The target is a bacterial DUF4258 domain-containing protein, with this sequence: MVARKPLTFTKHARDAVLERTLDLDWIEKTVWEPAWSHPDPTWPGVERRFRAIPEFGGRILRVACLENADEVRILTVFFDRDARAPT

The starting binder is a nanobody, numbered sequentially rather than by an antibody scheme: QLQLVESGGGLVQAGGSMRLSCAASGFIKINLMGWHRQAPGKQRELVAKINGEFPAYDDSVKGRFTISRDNTKNTVYLQMNSLKVEDTAVYYCAAILSGRGSNFDYWGQGTQVTVSS

This is the structural model for those sequences.
Amino acid sequence: MVARKPLTFTKHARDAVLERTLDLDWIEKTVWEPAWSHPDPTWPGVERRFRAIPEFGGRILRVACLENADEVRILTVFFDRDARAPT
Amino acid sequence: QLQLVESGGGLVQAGGSMRLSCAASGFIKINLMGWHRQAPGKQRELVAKINGEFPAYDDSVKGRFTISRDNTKNTVYLQMNSLKVEDTAVYYCAAILSGRGSNFDYWGQGTQVTVSS
Repeated sequence: MVARKPLTFTKHARDAVLERTLDLDWIEKTVWEPAWSHPDPTWPGVERRFRAIPEFGGRILRVACLENADEVRILTVFFDRDARAPT
Repeated sequence: QLQLVESGGGLVQAGGSMRLSCAASGFIKINLMGWHRQAPGKQRELVAKINGEFPAYDDSVKGRFTISRDNTKNTVYLQMNSLKVEDTAVYYCAAILSGRGSNFDYWGQGTQVTVSS
């Protein structure tokens, strides 16, 4: 069984994680166990992954990331008030 | 519950160095640990904070201070180099528990750092 790739963070993503006090475990779960996902409408190869966070009132965390063979690179992370699970 | 215990403060000459330590007691997962300081007559301000992966610093201390964390012991360190008189303050260790929102709700008693010219 292959171990999960490391997550890496852009400077923008690191600043957001610390400024907004986002939990790294929430980000990992959203990356590896998203409730839903879709391609980013603007950036080729980038995916938006979503997960409701029970520990934080069920708010929906959005992670924009670019995955390759070596890593998952986190570009943006925040709670998306407008996100809705697909029906 | 969670208790934060600081050590390492004291008196130091300008240009000198000092290392602060903060140990967290308890078996509670900590999202973020950090150092704040309060100089006489000023509001308490963030100096540096760190999660399990990366730090952030106030601009006034970048390049001079280094925060590090021992994740296996829930201990955070602040290495302070090239100290200036304006770094004189009470330094507080603080923590944010996982799943507890975004506020530093757990604080140590503080340790005095005094930088003389």

All structures and binding outcomes here are computed, and none has been checked by experiment.

True or false: a mutant with threonine in place of the binder's Pro55 would outperform the starting design? False, it is predicted to underperform. Pro55, in CDR2, only grazes the target's Leu18, yet the mutant has no reliable bound pose. So slight a contact hardly explains the loss, though proline's rigidity may help shape the loop. The starting design remains the incumbent, the best so far.

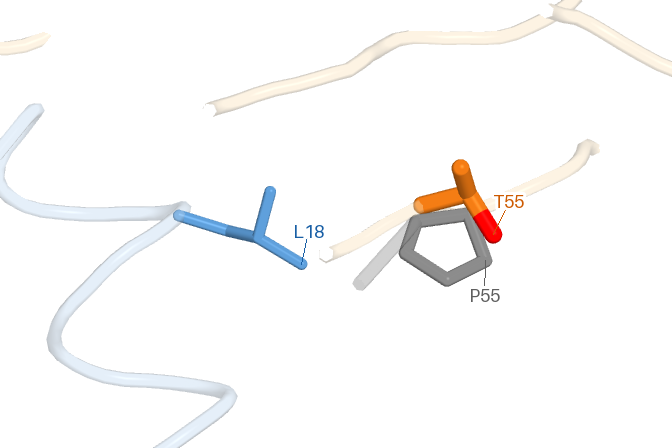
Threonine in place of Pro55 beside target Leu18, with the old side chain gray, the new one orange and target residues blue. Dashes in these pictures mark polar contacts in a single prediction; the text follows the consensus of the predictions, so the two can differ.

True or false: leucine in place of Gly99, with glutamine in place of Ser102, would cost the binder some binding? True, predicted binding falls. In the incumbent's CDR3, Gly99 skims the target's Asp23, Trp26 and Glu55, while Ser102 rests against target Thr21. The mutant cannot be placed with confidence. Both replacements are larger and may crowd the interface, but either could be responsible.

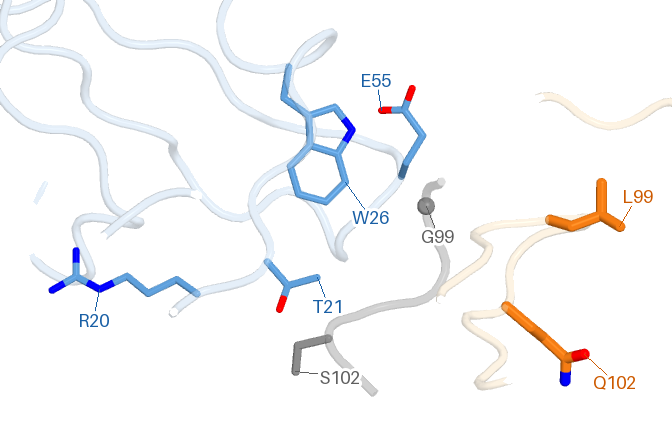
Leucine in place of Gly99 and glutamine in place of Ser102, overlaid on the earlier pose near target Arg20, Thr21, Trp26 and Glu55.

Does alanine in place of the binder's Leu32 weaken binding? Yes, it is predicted to. This CDR1 leucine makes only glancing contact with the target's Leu18 and Thr21, but trimming it to a methyl group leaves the docking uncertain. Its bulk may support neighboring binder residues that touch the target more directly.

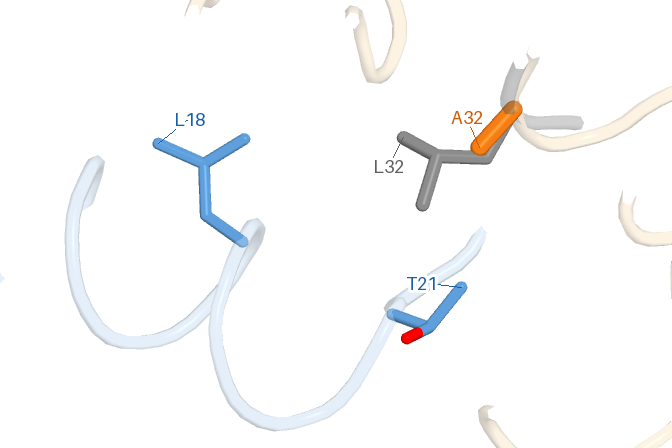
Alanine in place of Leu32, near target Leu18 and Thr21.

Does aspartate in place of the binder's Asn51 bring about stronger binding than the incumbent's? No, modelled binding weakens sharply. Asn51, in CDR2, lies against the target's helical residues Leu18 and Leu24, and the mutant yields no convincing complex. Aspartate is nearly the same shape as asparagine, so the likely problem is the cost of burying a negative charge against hydrophobic side chains.

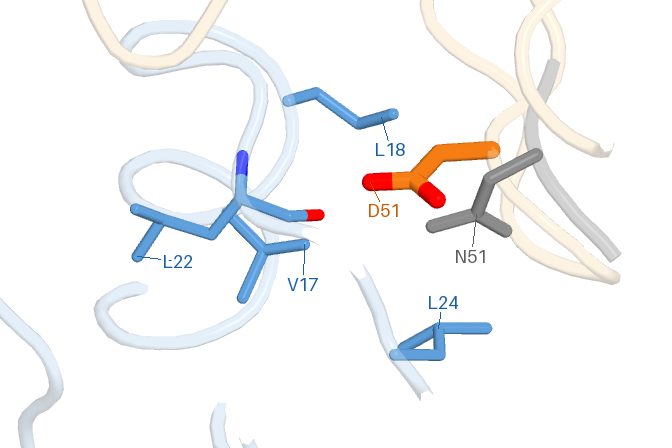
Aspartate in place of Asn51, overlaid on the earlier pose with target Val17, Leu18, Leu22 and Leu24.

Would leucine in place of the binder's Asn31 be a gain or a loss for binding? A large predicted loss. From CDR1, Asn31 hydrogen-bonds to the backbone of target Thr21 and leans on target Asp23. Leucine's side chain cannot form hydrogen bonds, which may be why the mutant finds no clear position against this polar stretch of loop.

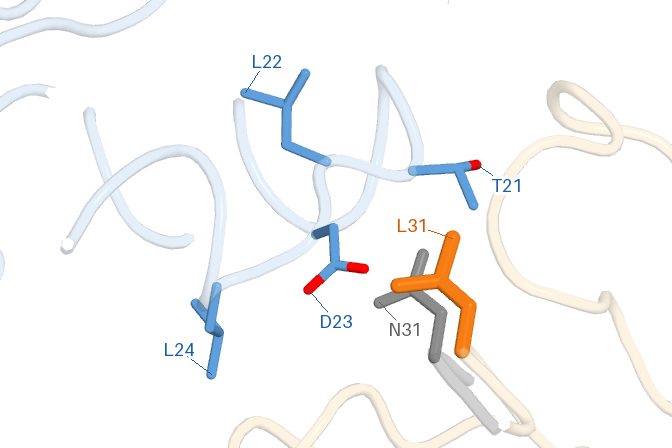
Leucine in place of Asn31, facing target Thr21, Leu22, Asp23 and Leu24.

Would lysine in place of the binder's Asn31, together with glutamine in place of Ile96, count as affinity maturation? No, predicted affinity erodes badly. The pair removes both the asparagine that bonds to target Thr21 and the CDR3 isoleucine that presses against it, and no dependable pose emerges. Lysine may be too long, or glutamine too polar, but their effects cannot be separated.

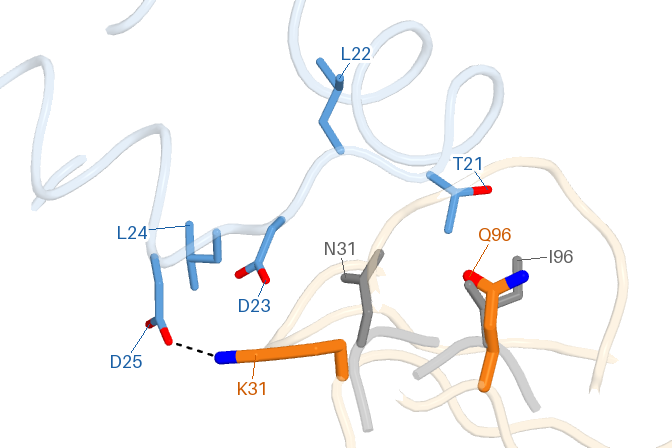
Lysine in place of Asn31 and glutamine in place of Ile96, along target Thr21 through Asp25.

True or false: a binder with valine in place of Ile28 and threonine in place of both Ser98 and Ser102 would outperform the incumbent? True, it is predicted to bind better. In CDR3, Thr98 keeps serine's hydrogen bond to target Asp23 and now also nestles against that residue and target Trp26. Thr102 meets target Thr21 as serine did, while CDR1 position 28 has no lasting contact before or after.

Elsewhere, the binder's Lys29 gains a salt bridge to target Asp23 and its Gly101 backbone bonds to target Thr21, although its Asn31 no longer rests on Asp23. Threonine adds a methyl group while keeping the hydroxyl, a plausible advantage at position 98, but no mutation is tested alone. All three carry forward in the new incumbent.

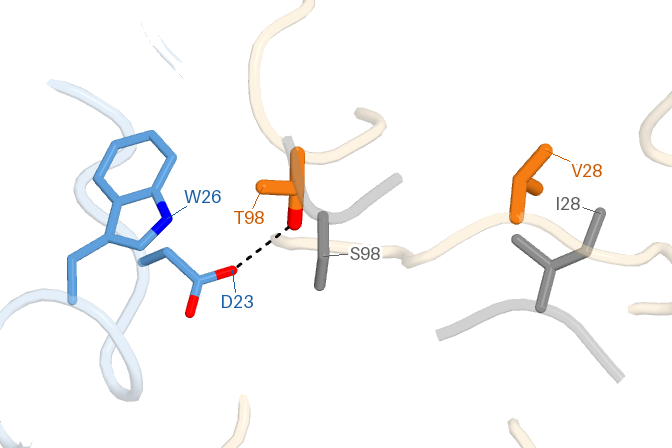
Threonine in place of Ser98 and valine in place of Ile28, with target Asp23 and Trp26.

True or false: alanine in place of Leu32 would cost this updated binder some binding? True, and the computed loss is large. Leu32 still only brushes the target's Leu18 and Thr21, and shortening it again leaves the pose unresolved. A loss in both backgrounds suggests a structural role that its target contacts do not reveal.

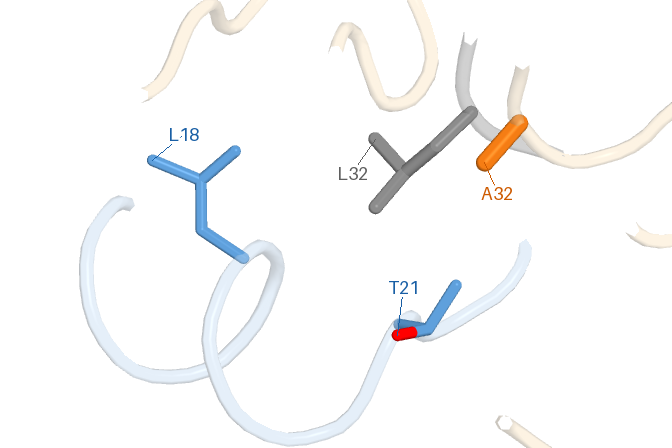
Alanine in place of Leu32 in the updated binder, beside target Leu18 and Thr21.

Do tyrosine in place of the binder's Leu32, isoleucine in place of Thr98 and valine in place of Gly99 weaken binding? Yes, the predicted drop is steep. No trustworthy complex results. Isoleucine lacks the hydroxyl that bonds to target Asp23, valine adds bulk where glycine skirts target Trp26 and Phe56, and tyrosine puts a large ring near target Leu18 and Thr21. Any of these could contribute.

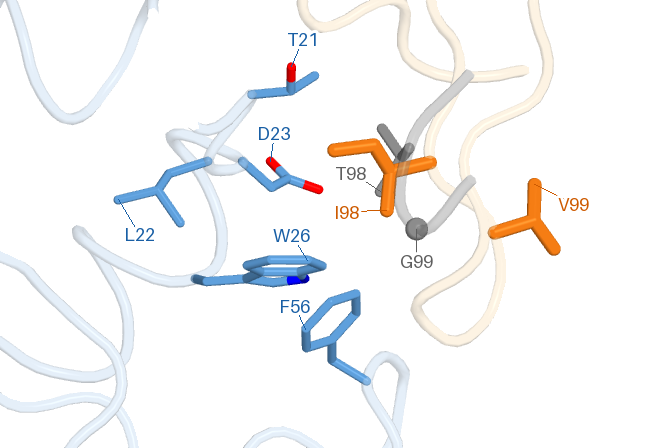
Isoleucine in place of Thr98 and valine in place of Gly99, near target Thr21, Asp23, Trp26 and Phe56.

Does isoleucine in place of the binder's Asn51, with threonine in place of Pro55, bring about stronger binding? Yes, stronger binding is predicted. Where asparagine met the target's Leu18 and Leu24, Ile51 also reaches its Val17 and Thr21, and a branched hydrocarbon seems well suited to this largely nonpolar patch. Thr55, unfavorable alone earlier, grazes target Leu18 just as proline did.

The binder's Asn31 settles back against target Asp23, its Leu32 closes on target Thr21, and its Lys49 picks up a bond to the backbone of target Leu18, also seen in the starting design. Meanwhile its Gly101 and Thr102 lose their hold on Thr21. Both mutations join the incumbent.

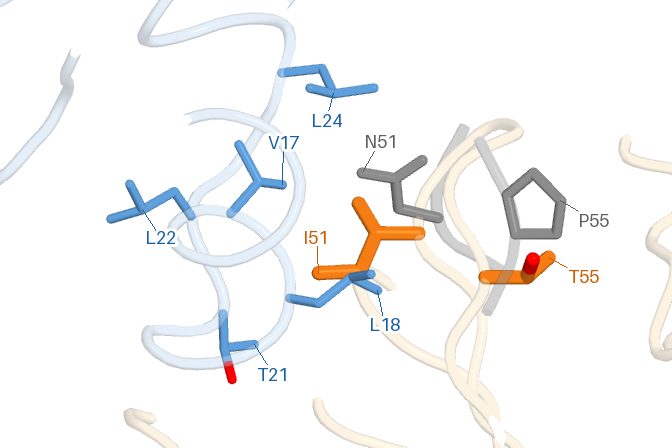
Isoleucine in place of Asn51 and threonine in place of Pro55, with target Val17, Leu18, Thr21 and Leu24.

Would alanine in place of the binder's Asp105 be a gain or a loss? A loss in modelled binding. Neither side chain at this CDR3 position touches the target consistently. Even so, binder Lys29 loses its salt bridge to target Asp23, and binder Thr98 loses its hydrogen bond to that residue and its contact with target Trp26. Asp105 may act indirectly, by holding CDR3 in shape.

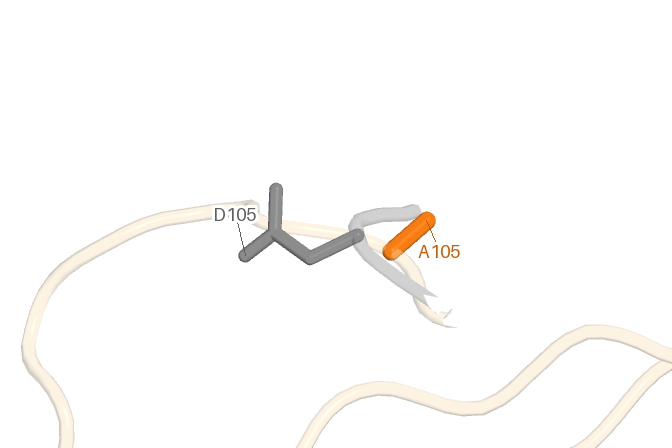
Alanine in place of Asp105, with the old binder overlaid on the new pose and no target residue close enough to draw.

Would putting asparagine back in place of the binder's Ile51 mature affinity? No, computed affinity falls a long way. The isoleucine's fit against the target's Val17, Leu18, Thr21 and Leu24 gives way to an ill-defined pose. Because the binder keeps Thr55, this reversal isolates Ile51 and points to it as the source of that pair's gain, probably through hydrophobic packing.

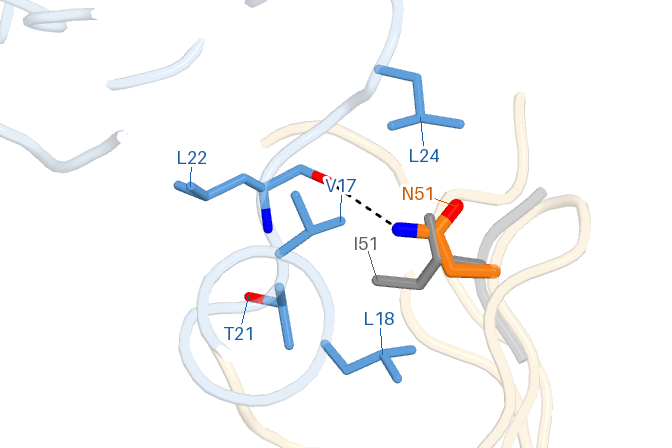
Asparagine in place of Ile51, among target Val17, Leu18, Thr21, Leu22 and Leu24.

True or false: a mutant with threonine in place of the binder's Asn31 would outperform the incumbent? True, it is expected to bind more strongly. Asparagine's hydrogen bond to the backbone of target Thr21 is exchanged for one to target Asp23, and Thr31 sits against both residues. Unlike the leucine tried earlier, threonine offers a hydroxyl alongside a little nonpolar surface, which appears to suit this loop. The mutant becomes the incumbent.

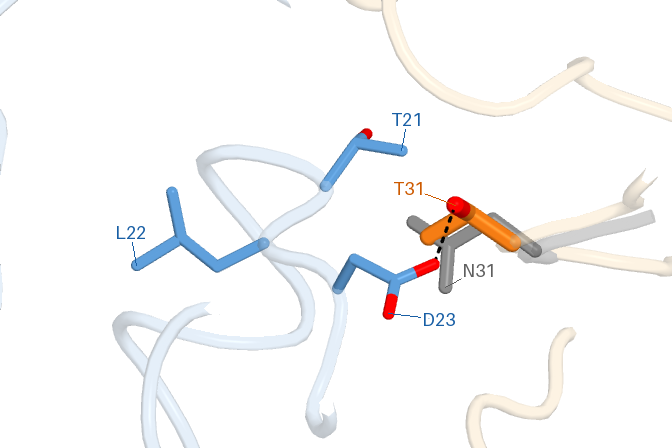
Threonine in place of Asn31, next to target Thr21, Leu22 and Asp23.

True or false: phenylalanine in place of Thr98 would cost the binder some binding? True, predicted binding suffers greatly. The ring keeps contact with the target's Asp23 and Trp26 and extends to its Glu55, but the hydrogen bond to Asp23 disappears. Broader contact apparently cannot make up for trading a hydroxyl for a hydrophobic ring beside acidic residues.

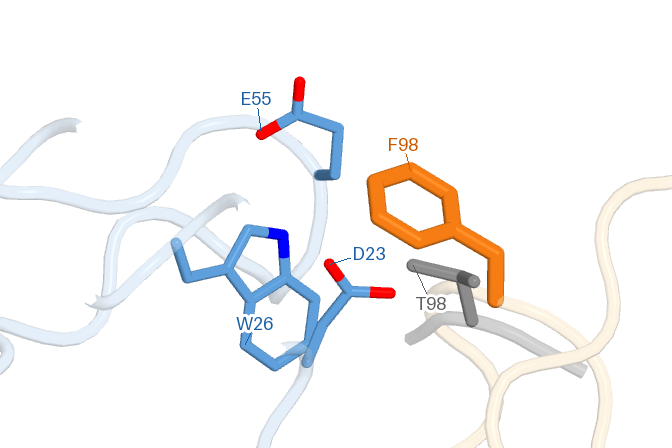
Phenylalanine in place of Thr98, with target Asp23, Trp26 and Glu55.

Do asparagine in place of the binder's Gly52, alanine in place of Gly99 and lysine in place of Gly101 weaken binding? Yes, severely, according to the prediction. The glycines scarcely reach the target, whereas Asn52 meets target Leu24, Ala99 meets target Asp23 and Trp26, and the Lys101 backbone bonds to target Thr21. The binder's Arg100 also gains a backbone bond to Thr21 and contact with target Phe56.

However, the binder's Thr31 and Thr98 both lose their hydrogen bonds to target Asp23, and Thr31 stops resting against it. Those interactions may be worth more than the new ones, or the loops may need glycine's flexibility. No single mutation can be blamed.

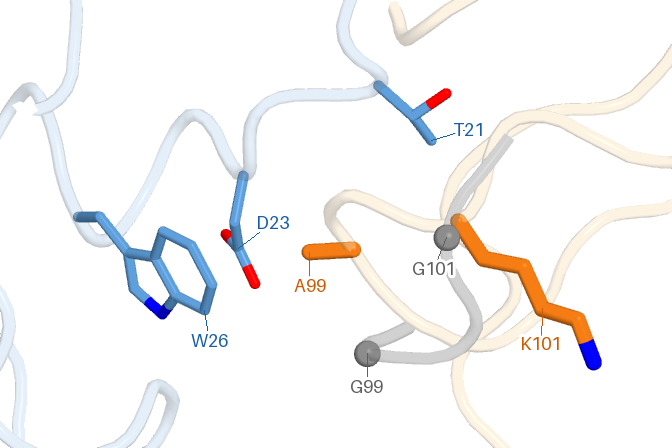
Alanine in place of Gly99 and lysine in place of Gly101, with the old binder overlaid on the new pose near target Thr21, Asp23 and Trp26.

Does phenylalanine in place of the binder's Leu32, with glycine in place of Phe54, bring about stronger binding? No, modelled binding is far weaker. Phe54, in CDR2, covers the target's Phe9, Arg14, Val17, Leu18 and Leu24, while binder Leu32 touches target Thr21. The mutant has no credible docking. Losing the ring at 54 probably uncovers the hydrophobic patch, though crowding at 32 could also contribute.

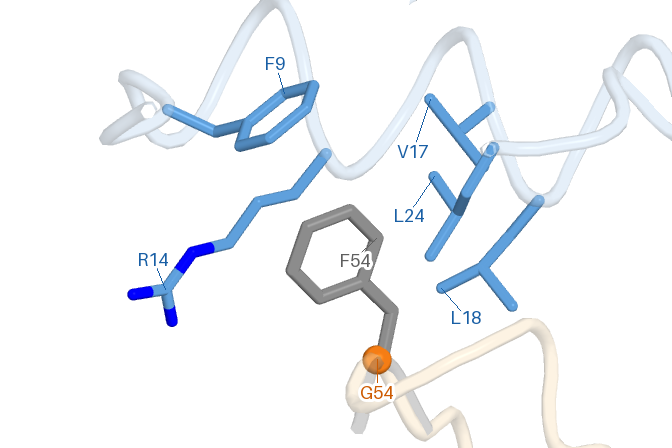
Glycine in place of Phe54, overlaid on the earlier pose with target Phe9, Arg14, Val17, Leu18 and Leu24.

The best design overall carries Val28, Thr31, Ile51, Thr55, Thr98 and Thr102. Its interface is confidently modelled, and it is predicted to bind far better than the starting nanobody.

Its sequence is: QLQLVESGGGLVQAGGSMRLSCAASGFVKITLMGWHRQAPGKQRELVAKIIGEFTAYDDSVKGRFTISRDNTKNTVYLQMNSLKVEDTAVYYCAAILTGRGTNFDYWGQGTQVTVSS

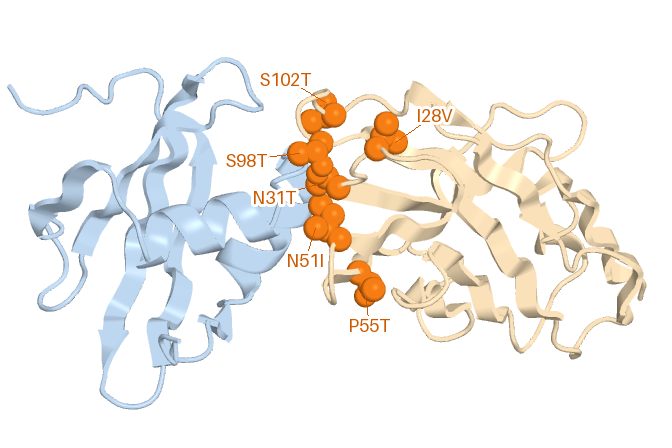
The whole final complex, with the target pale blue, the binder pale orange and side chains that differ from the start as orange spheres.

For this target, the predictions favor a binder that pairs hydrophobic packing with compact polar contacts. The target's Val17, Leu18 and Leu24 are best met by nonpolar side chains in CDR2, a branched Ile51 and an aromatic Phe54, with the binder's Lys49 bonding to the backbone of Leu18. Target Asp23 is best served by small hydrogen-bonding side chains, the binder's Thr31 and Thr98, while the binder's positive Lys29 pairs with target Asp23 and Asp25. The binder's aliphatic Leu32 and Ile96 lie against target Thr21, and its Thr102 rests on target Arg20.

Within the binder, the predictions disfavor asparagine or aspartate at 51, purely hydrophobic replacements at 31 or 98, and alanine at 32 or 105, even though position 105 makes no steady target contact. They also lean toward keeping the loop glycines, although these are only ever changed in combination. Extra contacts appear to be a poor trade when they cost the hydrogen bonds to the target's Asp23.